Client: The surface this binder covers is largely greasy: a helix near the start of the target's chain, the loop after it, and a strand that the binder's last strand pairs with. The target is a glycoside hydrolase family 5 domain-containing protein from Chloroflexota, and the binder is a minibinder of 69 residues.

Target sequence: MPADKFVRGMYAAGGAPYFDAMGVNAPGYFNPPEKSPDETEKDPQLKARWVTFRHVEDIRKIMIENGDADKQIAILEMGWTTDQVNPTYSWYAVTEEQQAEYLVRAYQWAKQNWQPWIGLMSSIYIAEYSWSEKDEQYWYAITRPSFPEPDLRPAYHALKNMPK
Starting binder sequence: RRRRLQRHRSGNSVFEIYKYSDDFYVFVYTERDDDGDERVYYAVAVRVRFGGRRVRFLFLFFFFRRRRR

Predicted structure:
Amino acid sequence: MPADKFVRGMYAAGGAPYFDAMGVNAPGYFNPPEKSPDETEKDPQLKARWVTFRHVEDIRKIMIENGDADKQIAILEMGWTTDQVNPTYSWYAVTEEQQAEYLVRAYQWAKQNWQPWIGLMSSIYIAEYSWSEKDEQYWYAITRPSFPEPDLRPAYHALKNMPK
Amino acid sequence: RRRRLQRHRSGNSVFEIYKYSDDFYVFVYTERDDDGDERVYYAVAVRVRFGGRRVRFLFLFFFFRRRRR
């Protein structure tokens, strides 16, 4: 289900008094972070607003329309997968170089366009020791689970070195 | 024990809000498609500690279940 459909239903049911901040996931799929929901909706191959990092802007608009302009949004999980192996995910996989570039540009977009309503933004993940190529999380992670030290993907270096 | 705070029907869908505690709410969206299949989607509001304050975050994660006919 797209997040905007759920959030509209929640407000229609009178849900506003029961939360103080909106937590969302904002995966980028295979789209650059700046690609708008209008663009993905009009794309004949996508025909959906939710296949972009910027879909969170749709959620913000709904919050404003329902009197919740003073509540913040926190992005609890965001990122781009590099999983070329698992058919469930490989249709929207990006390269490791794209993952690095897109994550940095996503934070830049939010800094430029989403103040003051954007709060926490948590990109996924630092790899856990127990993860393997069978886990979805493995391919989102900016490190690899290697022993004794994690192997660093290009996205790790890009995020470490980006202007703060 | 849980308590139903809201129930809102719109066409083939129902939105319900349940309070399980002061720290935990469950939001349930149920819809029926043209084939009679039922899909159920969930979100939760959980009170967490943030910046020395306790804030109820509404976590939008979508889990659905299809019933077999």
């Amino acid at each position: 289900m797209p997040a905007d459909k759920f959030v509209r239903g929640m407000y229609a049911a009178g849900g506003a008094p029961y939360f103080d901040a909106m937590g969302v996931n904002a995966p980028g799929y295979f789209n650059p972070p700046e690609k708008s929901p209008d663009e993905t909706e009009k794309d004949p191959q996508l025909k959906a607003r939710w296949v972009t990092f910027r879909h969170v802007e749709d959620i913000r608009k709904i919050m404003i329309e329902n009197g919740d302009a003073d509540k913040q949004i926190a992005i609890l999980e965001m990122g781009w997968t590099t999983d070329q192996v698992n058919p469930t995910y490989s249709w929207y996989a990006v390269t490791e170089e794209q993952q690095a570039e897109y994550l940095v540009r996503a934070y830049q977009w939010a800094k430029q366009n989403w103040q003051p309503w954007i709060g926490l933004m948590s990109s996924i993940y630092i790899a856990e020791y127990s993860w393997s190529e069978k886990d979805e999380q493995y391919w989102y992670a900016i490190t690899r689970p290697s022993f004794p030290e994690p192997d660093l993907r290009p996205a790790y270096h890009a995020l470490k070195n980006m202007p703060k | 024990r849980r308590r139903r705070l809201q129930r809102h029907r719109s066409g083939n869908s129902v939105f319900e809000i349940y309070k399980y505690s002061d720290d935990f709410y469950v939001f349930v969206y149920t819809e029926r498609d043209d084939d009679g299949d039922e899909r159920v989607y969930y979100a939760v509001a959980v009170r967490v500690r943030f910046g020395g304050r306790r804030v109820r975050f509404l976590f939008l994660f979508f889990f659905f279940r299809r019933r077999r006919r």

How do the two meet before anything changes?

Consultant: The binder's F15, F27, Y29, Y41, A43 and F62 all touch the target's F6, most of them reaching its M1 or M10 too. The binder's last strand and the loop after it run along the target's D20 to G23, joined by backbone hydrogen bonds. Two charges are paired: binder E31 with target K5, and binder R56 with target D20. All these structures are computed models, and whether a replacement strengthens, weakens or preserves binding is also a computed judgement, not a measurement. Real binding is unknown.

Client: Start with F to I at position 62. This phenylalanine sits in the loop after the last strand, against the target's M1, A3 and F6. What does a smaller side chain do there?

Consultant: The candidate comes out level with the incumbent in the prediction, so the starting design stays. I62 has no lasting contact with the target. The shorter side chain probably falls short of its old neighbours, a loss this end of the interface seems to tolerate.

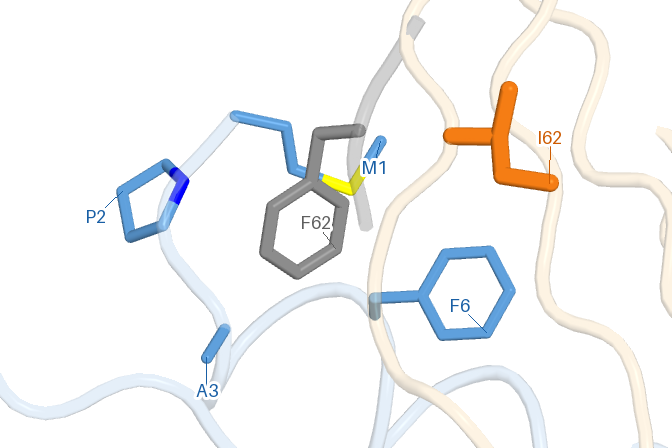
F62I, with the old side chain in gray, the new one in orange and the target's M1, P2, A3 and F6 in blue. The close-ups each come from a single predicted structure, whose polar contacts are dashed; the discussion ignores those that don't recur across predictions.

Client: Next, two replacements together: F to L at position 15 and L to I at position 58. F15, on the second strand, touches the target's F6, G9, M10 and A13. L58, on the last strand, lies against F19 and M22, while its backbone bonds to A21 and G23.

Consultant: This pair is expected to be a weaker binder than the incumbent, which is kept. L15 holds G9, M10 and A13 but loses F6. I58 keeps all its contacts and adds M10, while binder Q6 loses its hydrogen bond to the target's Y18. Leucine has no aromatic ring to offer F6, which may matter, but the two replacements can't be judged separately here.

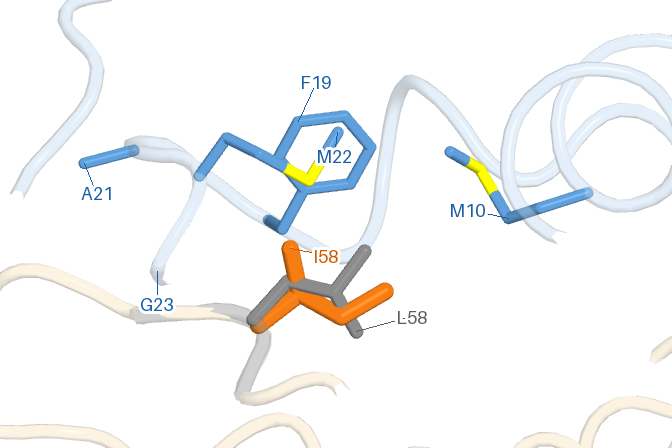
L58I beside the target's M10, F19, A21, M22 and G23.

Client: What about F to N at position 15 alone, in the same spot against F6, G9, M10 and A13?

Consultant: It scores below the incumbent, so F15 remains. N15 reaches only G9 and A13. Elsewhere, Q6 loses its hydrogen bond to the target's Y18, and L60 loses its backbone bond to G23. The likely reason is that a small, polar side chain suits this greasy pocket poorly.

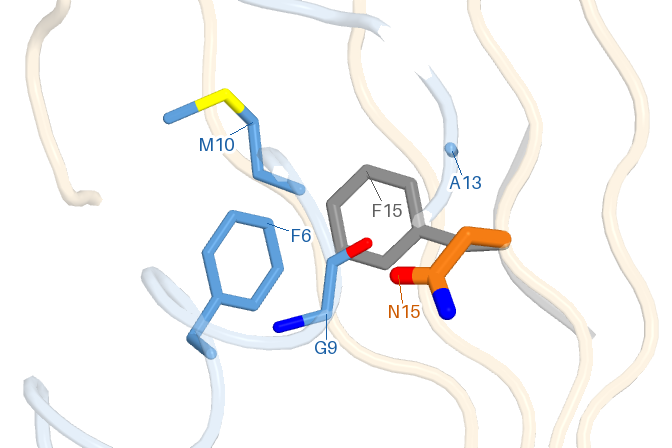
F15N facing the target's F6, G9, M10 and A13.

Client: Now R to L at position 56, on the last strand. The arginine has a salt bridge with the target's D20, a side-chain hydrogen bond to the backbone of P17, and contacts with Y18, F19 and D20. Its own backbone bonds to D20 and A21.

Consultant: This candidate scores above the incumbent and takes its place, so L56 is carried forward. The leucine still touches Y18 and F19 and keeps the backbone bonds, but the salt bridge and the bond to P17 are gone. Binder L60 also gains contact with V24. An apolar side chain may simply suit Y18 and F19 better than a charged one, enough to outweigh the lost pairing.

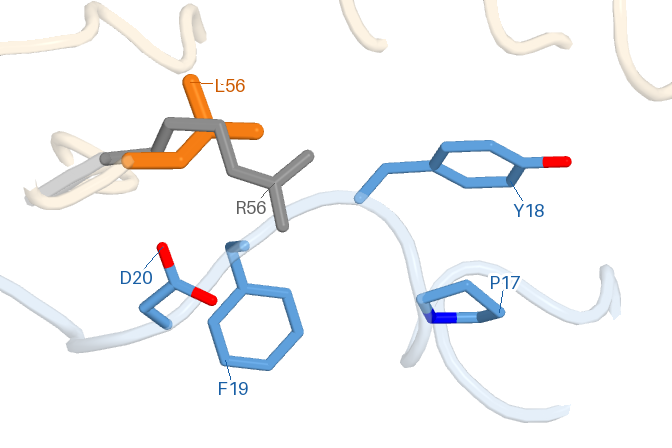
R56L next to the target's P17, Y18, F19 and D20.

Client: With L56 in place, consider L to K at position 5 and L to Y at position 60. L5, on the first strand, rests on the target's Y18. L60, in the loop after the last strand, touches F6, V7, M22 and V24 and has a backbone bond to G23.

Consultant: By the model, the double replacement is less likely to bind than the incumbent, and neither change is kept. K5 still rests on Y18. Y60 keeps F6, gains A3 and forms a side-chain hydrogen bond to the backbone of M1, but loses V7, M22, V24 and the bond to G23. Tyrosine is probably too bulky for leucine's place, though K5 may share the blame.

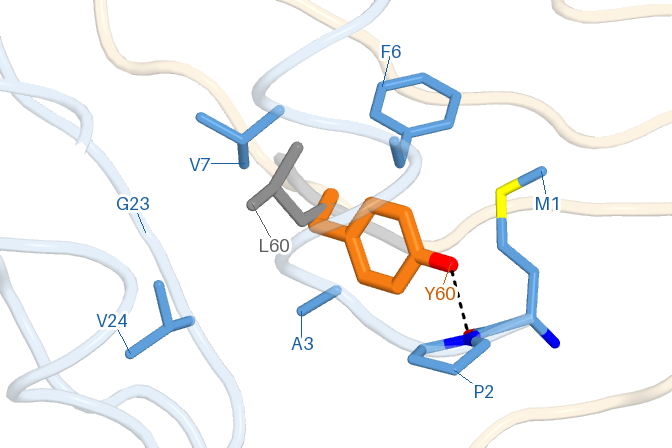
L60Y among the target's M1, P2, A3, F6, V7, G23 and V24.

Client: Then F to M at position 57, on the last strand, where the phenylalanine lies against the target's A21, M22, G23 and A74.

Consultant: The methionine version comes out ahead in the prediction and becomes the incumbent. M57 touches the same four residues, and binder F50 now reaches A21, Q72 and A74 as well. Methionine is slimmer than phenylalanine, which may leave F50 more room.

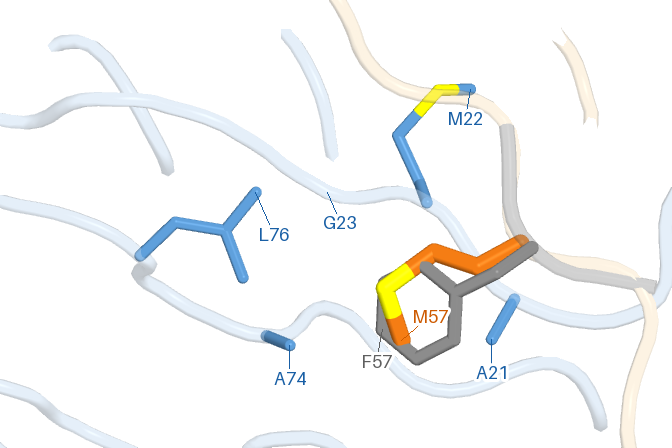
F57M against the target's A21, M22, G23, A74 and L76.

Client: Two more at once: Q to E at position 6 and F to Y at position 50. Q6, on the first strand, hydrogen-bonds to the target's Y18. F50, at the end of the fourth strand, touches A21, Q72, A74, G119 and L120.

Consultant: The pair is expected to be a stronger binder than the incumbent, and both replacements are carried forward. E6 keeps the hydrogen bond to Y18 and now also lies against it. Y50 gives up some greasy contact but keeps A74, and its side chain hydrogen-bonds to Q72 and to the backbone of L120. Tyrosine's polar hydroxyl plausibly suits this more polar edge, though the gain belongs to the pair.

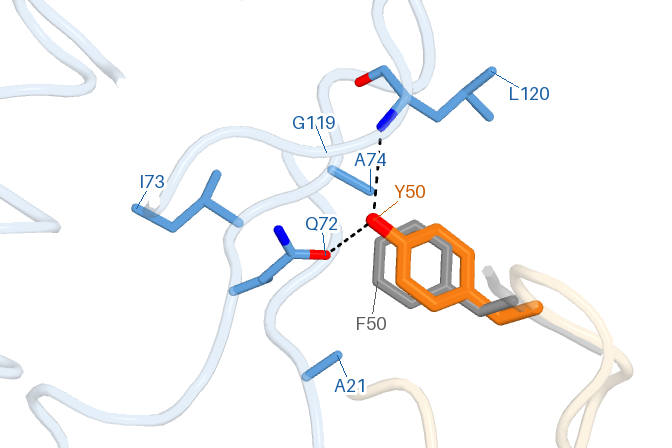
F50Y near the target's A21, Q72, I73, A74, G119 and L120.

Client: Next, E to D at position 38 and V to P at position 55. E38, on the fourth strand, has no lasting contact with the target. V55, on the last strand, touches D20.

Consultant: The candidate falls far behind in the prediction, and the incumbent stands. D38 still meets nothing, P55 loses D20, and the whole binder settles differently on the target. Y50 loses its hydrogen bond to Q72, and E6 no longer lies against Y18. Proline generally disrupts strands, so it is the likelier culprit, but the two changes aren't separated.

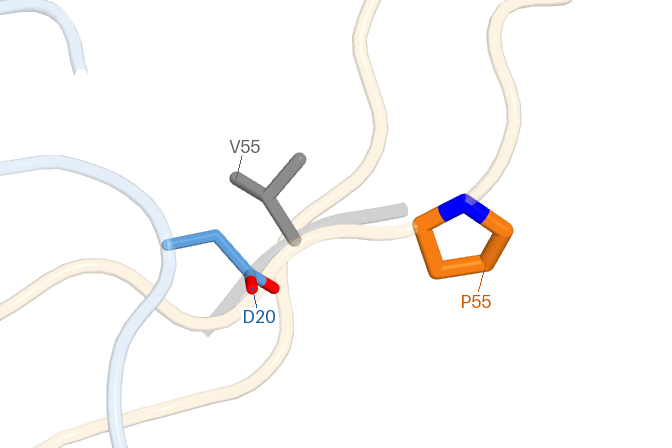
V55P beside the target's D20.

Client: And F to L at position 24, on the third strand, where the phenylalanine doesn't touch the target?

Consultant: No real difference: the model rates the two as equally likely to bind, and F24 is retained. L24 doesn't touch the target either, which fits a position outside the interface.

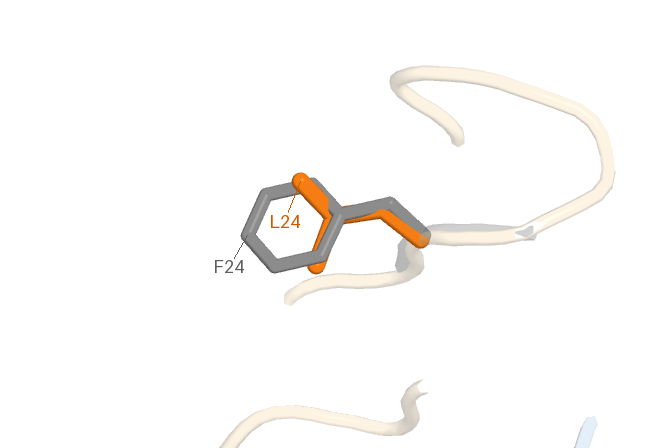
F24L, with no target residue close enough to be drawn.

Client: Try H to I at position 8 with F to Y at position 15. H8, on the first strand, rests on the target's A12 and A13. F15 still has F6, G9, M10 and A13 around it.

Consultant: This one is predicted to be a much weaker binder, so neither replacement is adopted. I8 keeps only A13, and Y15 keeps only G9 and A13. L60 also loses its backbone bond to G23. The tyrosine's hydroxyl may be unwelcome beside F6 and M10, but how much of the drop comes from I8 is unclear from the pair alone.

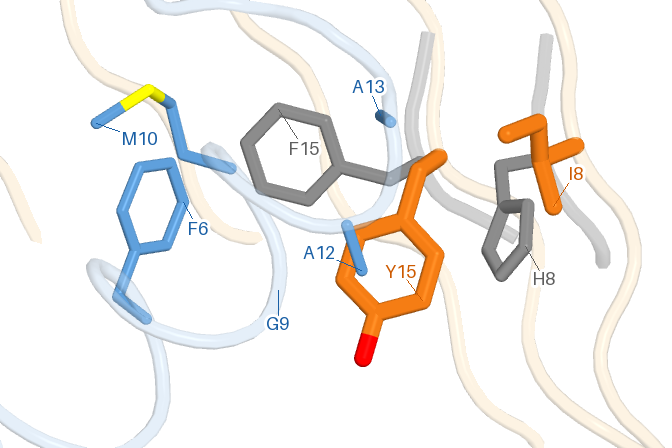
H8I and F15Y with the target's F6, G9, M10, A12 and A13.

Client: So take F to Y at position 15 by itself, with H8 left alone and the same four target residues at stake.

Consultant: It still scores below the incumbent, though the drop is smaller than for the pair, which suggests that I8 adds harm of its own. Y15 holds G9, M10 and A13 but loses F6, and L60 loses both G23 and V24. The added polar group remains the plausible reason. F15 stays.

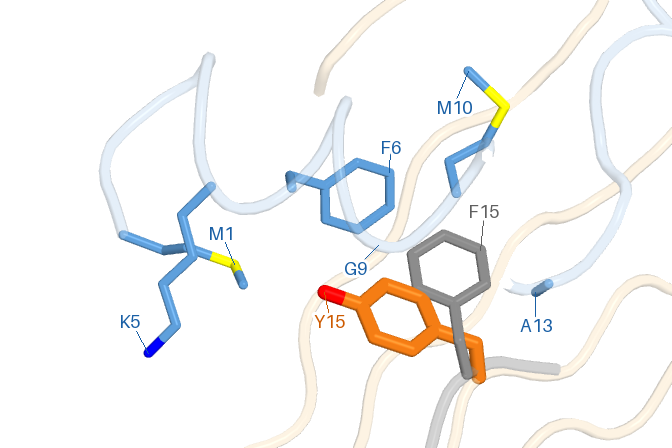
F15Y alone, with the target's M1, K5, F6, G9, M10 and A13.

Client: Return to position 5, with L to V. The leucine rests on the target's Y18.

Consultant: The prediction puts the candidate on a par with the incumbent, and L5 stays. V5 rests on Y18 just as the leucine does. Both are apolar, so either may serve against that ring.

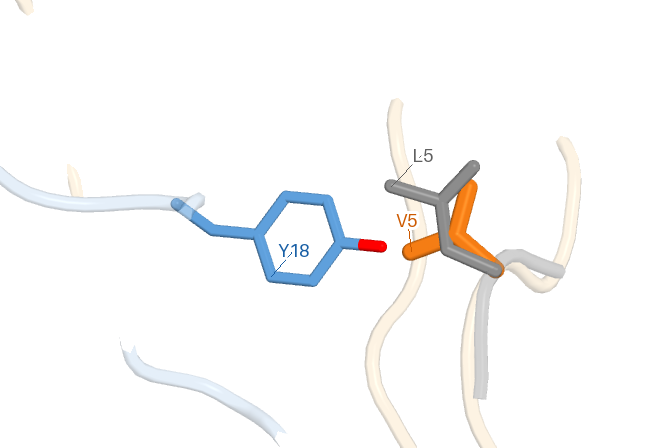
L5V against the target's Y18.

Client: Now M to N at position 57 together with L to I at position 60. M57 touches A21, M22, G23 and A74. L60 touches F6, V7, M22 and V24 and has its backbone bond to G23.

Consultant: By the model, this candidate is far less likely to bind, and the incumbent is unchanged. N57 meets the target only through backbone bonds to D20 and A21, and I60 touches only L76. A polar asparagine probably fits poorly among greasy residues, but I60 loses much too, so the blame can't be divided.

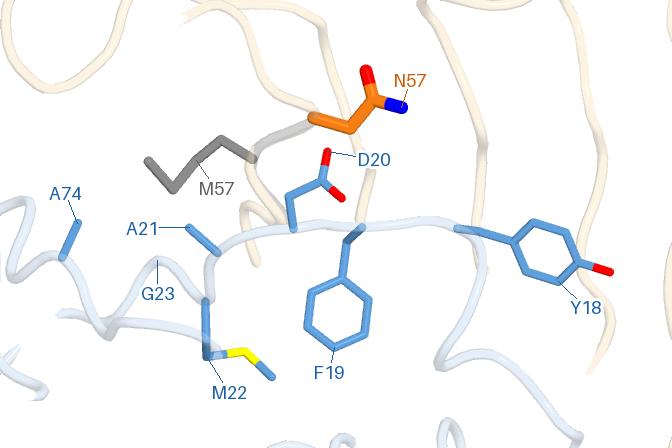
M57N along the target's Y18, F19, D20, A21, M22, G23 and A74.

Client: Consider L to Y at position 5 and H to L at position 8. L5 rests on Y18, and H8 on A12 and A13.

Consultant: The pair comes out behind, so L5 and H8 are both retained. Y5 and L8 keep the old contacts, while farther away M57 loses M22 and L60 loses V24. The contacts at the two changed positions don't explain the result.

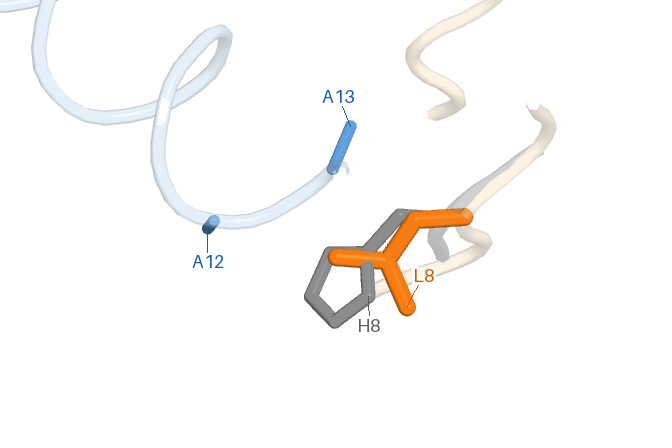
H8L over the target's A12 and A13.

Client: Next, S to T at position 13 and F to K at position 61. S13, on the second strand, has no lasting contact with the target. F61, in the loop after the last strand, touches N25 and L76.

Consultant: The model expects a stronger binder here, and both replacements join the incumbent. Yet T13 touches nothing on the target, K61 loses N25 and L76, and two other contacts disappear: M57 with M22, and L60 with F6. The contacts therefore don't explain the gain, nor can it be assigned to either change.

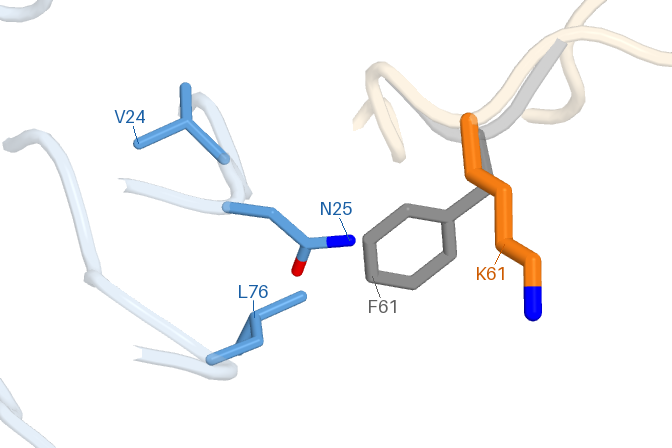
F61K near the target's V24, N25 and L76.

Client: And E to R at position 6 with T to I at position 30? E6 hydrogen-bonds to Y18 and lies against it, while T30, on the third strand, doesn't touch the target.

Consultant: The candidate matches the incumbent in the prediction, so E6 and T30 stay. R6 still lies against Y18, adds A13, and swaps the old hydrogen bond for one to the backbone of A13. That exchange may roughly balance out. I30 makes no lasting contact.

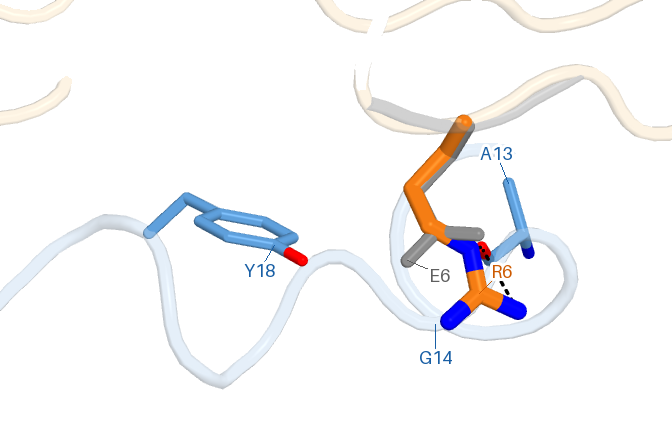
E6R beside the target's A13, G14 and Y18.

Client: Which design stands at the end?

Consultant: The incumbent with E6, T13, Y50, L56, M57 and K61, predicted to be a far stronger binder than the starting design.

Final binder sequence: RRRRLERHRSGNTVFEIYKYSDDFYVFVYTERDDDGDERVYYAVAVRVRYGGRRVLMLFLKFFFRRRRR

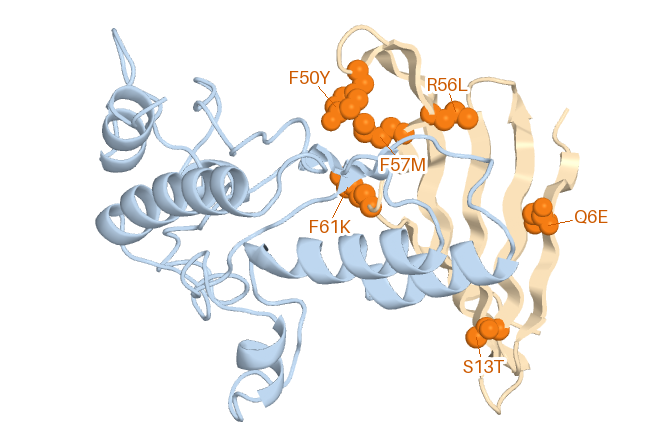
The whole final complex, with the target in pale blue, the binder in pale orange and the side chains that differ from the start as orange spheres.

Client: What, then, does this target want from a binder?

Consultant: The predictions favor a greasy, well-fitted core with polar groups at chosen edges. At position 15, keep phenylalanine against the target's F6 and M10: asparagine and tyrosine each score lower alone, as does leucine alongside I58, and all three lose F6.

Along the target's D20 to G23, the last strand should keep its backbone pairing. Leucine is favored over arginine at 56, even at the cost of a salt bridge, and methionine over phenylalanine at 57. Leucine looks best at 60, since tyrosine and isoleucine both lose its contacts, though each was tried with another change. Avoid proline at 55, with the caution that D38 came with it.

Toward the target's Q72 and L120, tyrosine at 50 offers both ring and hydroxyl, a gain shared with E6. Against Y18, leucine and valine serve equally at 5, and position 6 seems to accept glutamate or arginine. Histidine at 8 is the safer choice: isoleucine appears to deepen the loss caused by Y15, while leucine is tried only with Y5. Positions 24 and 62 tolerate a smaller apolar side chain. Lysine at 61 is favored together with T13, for reasons the contacts don't reveal.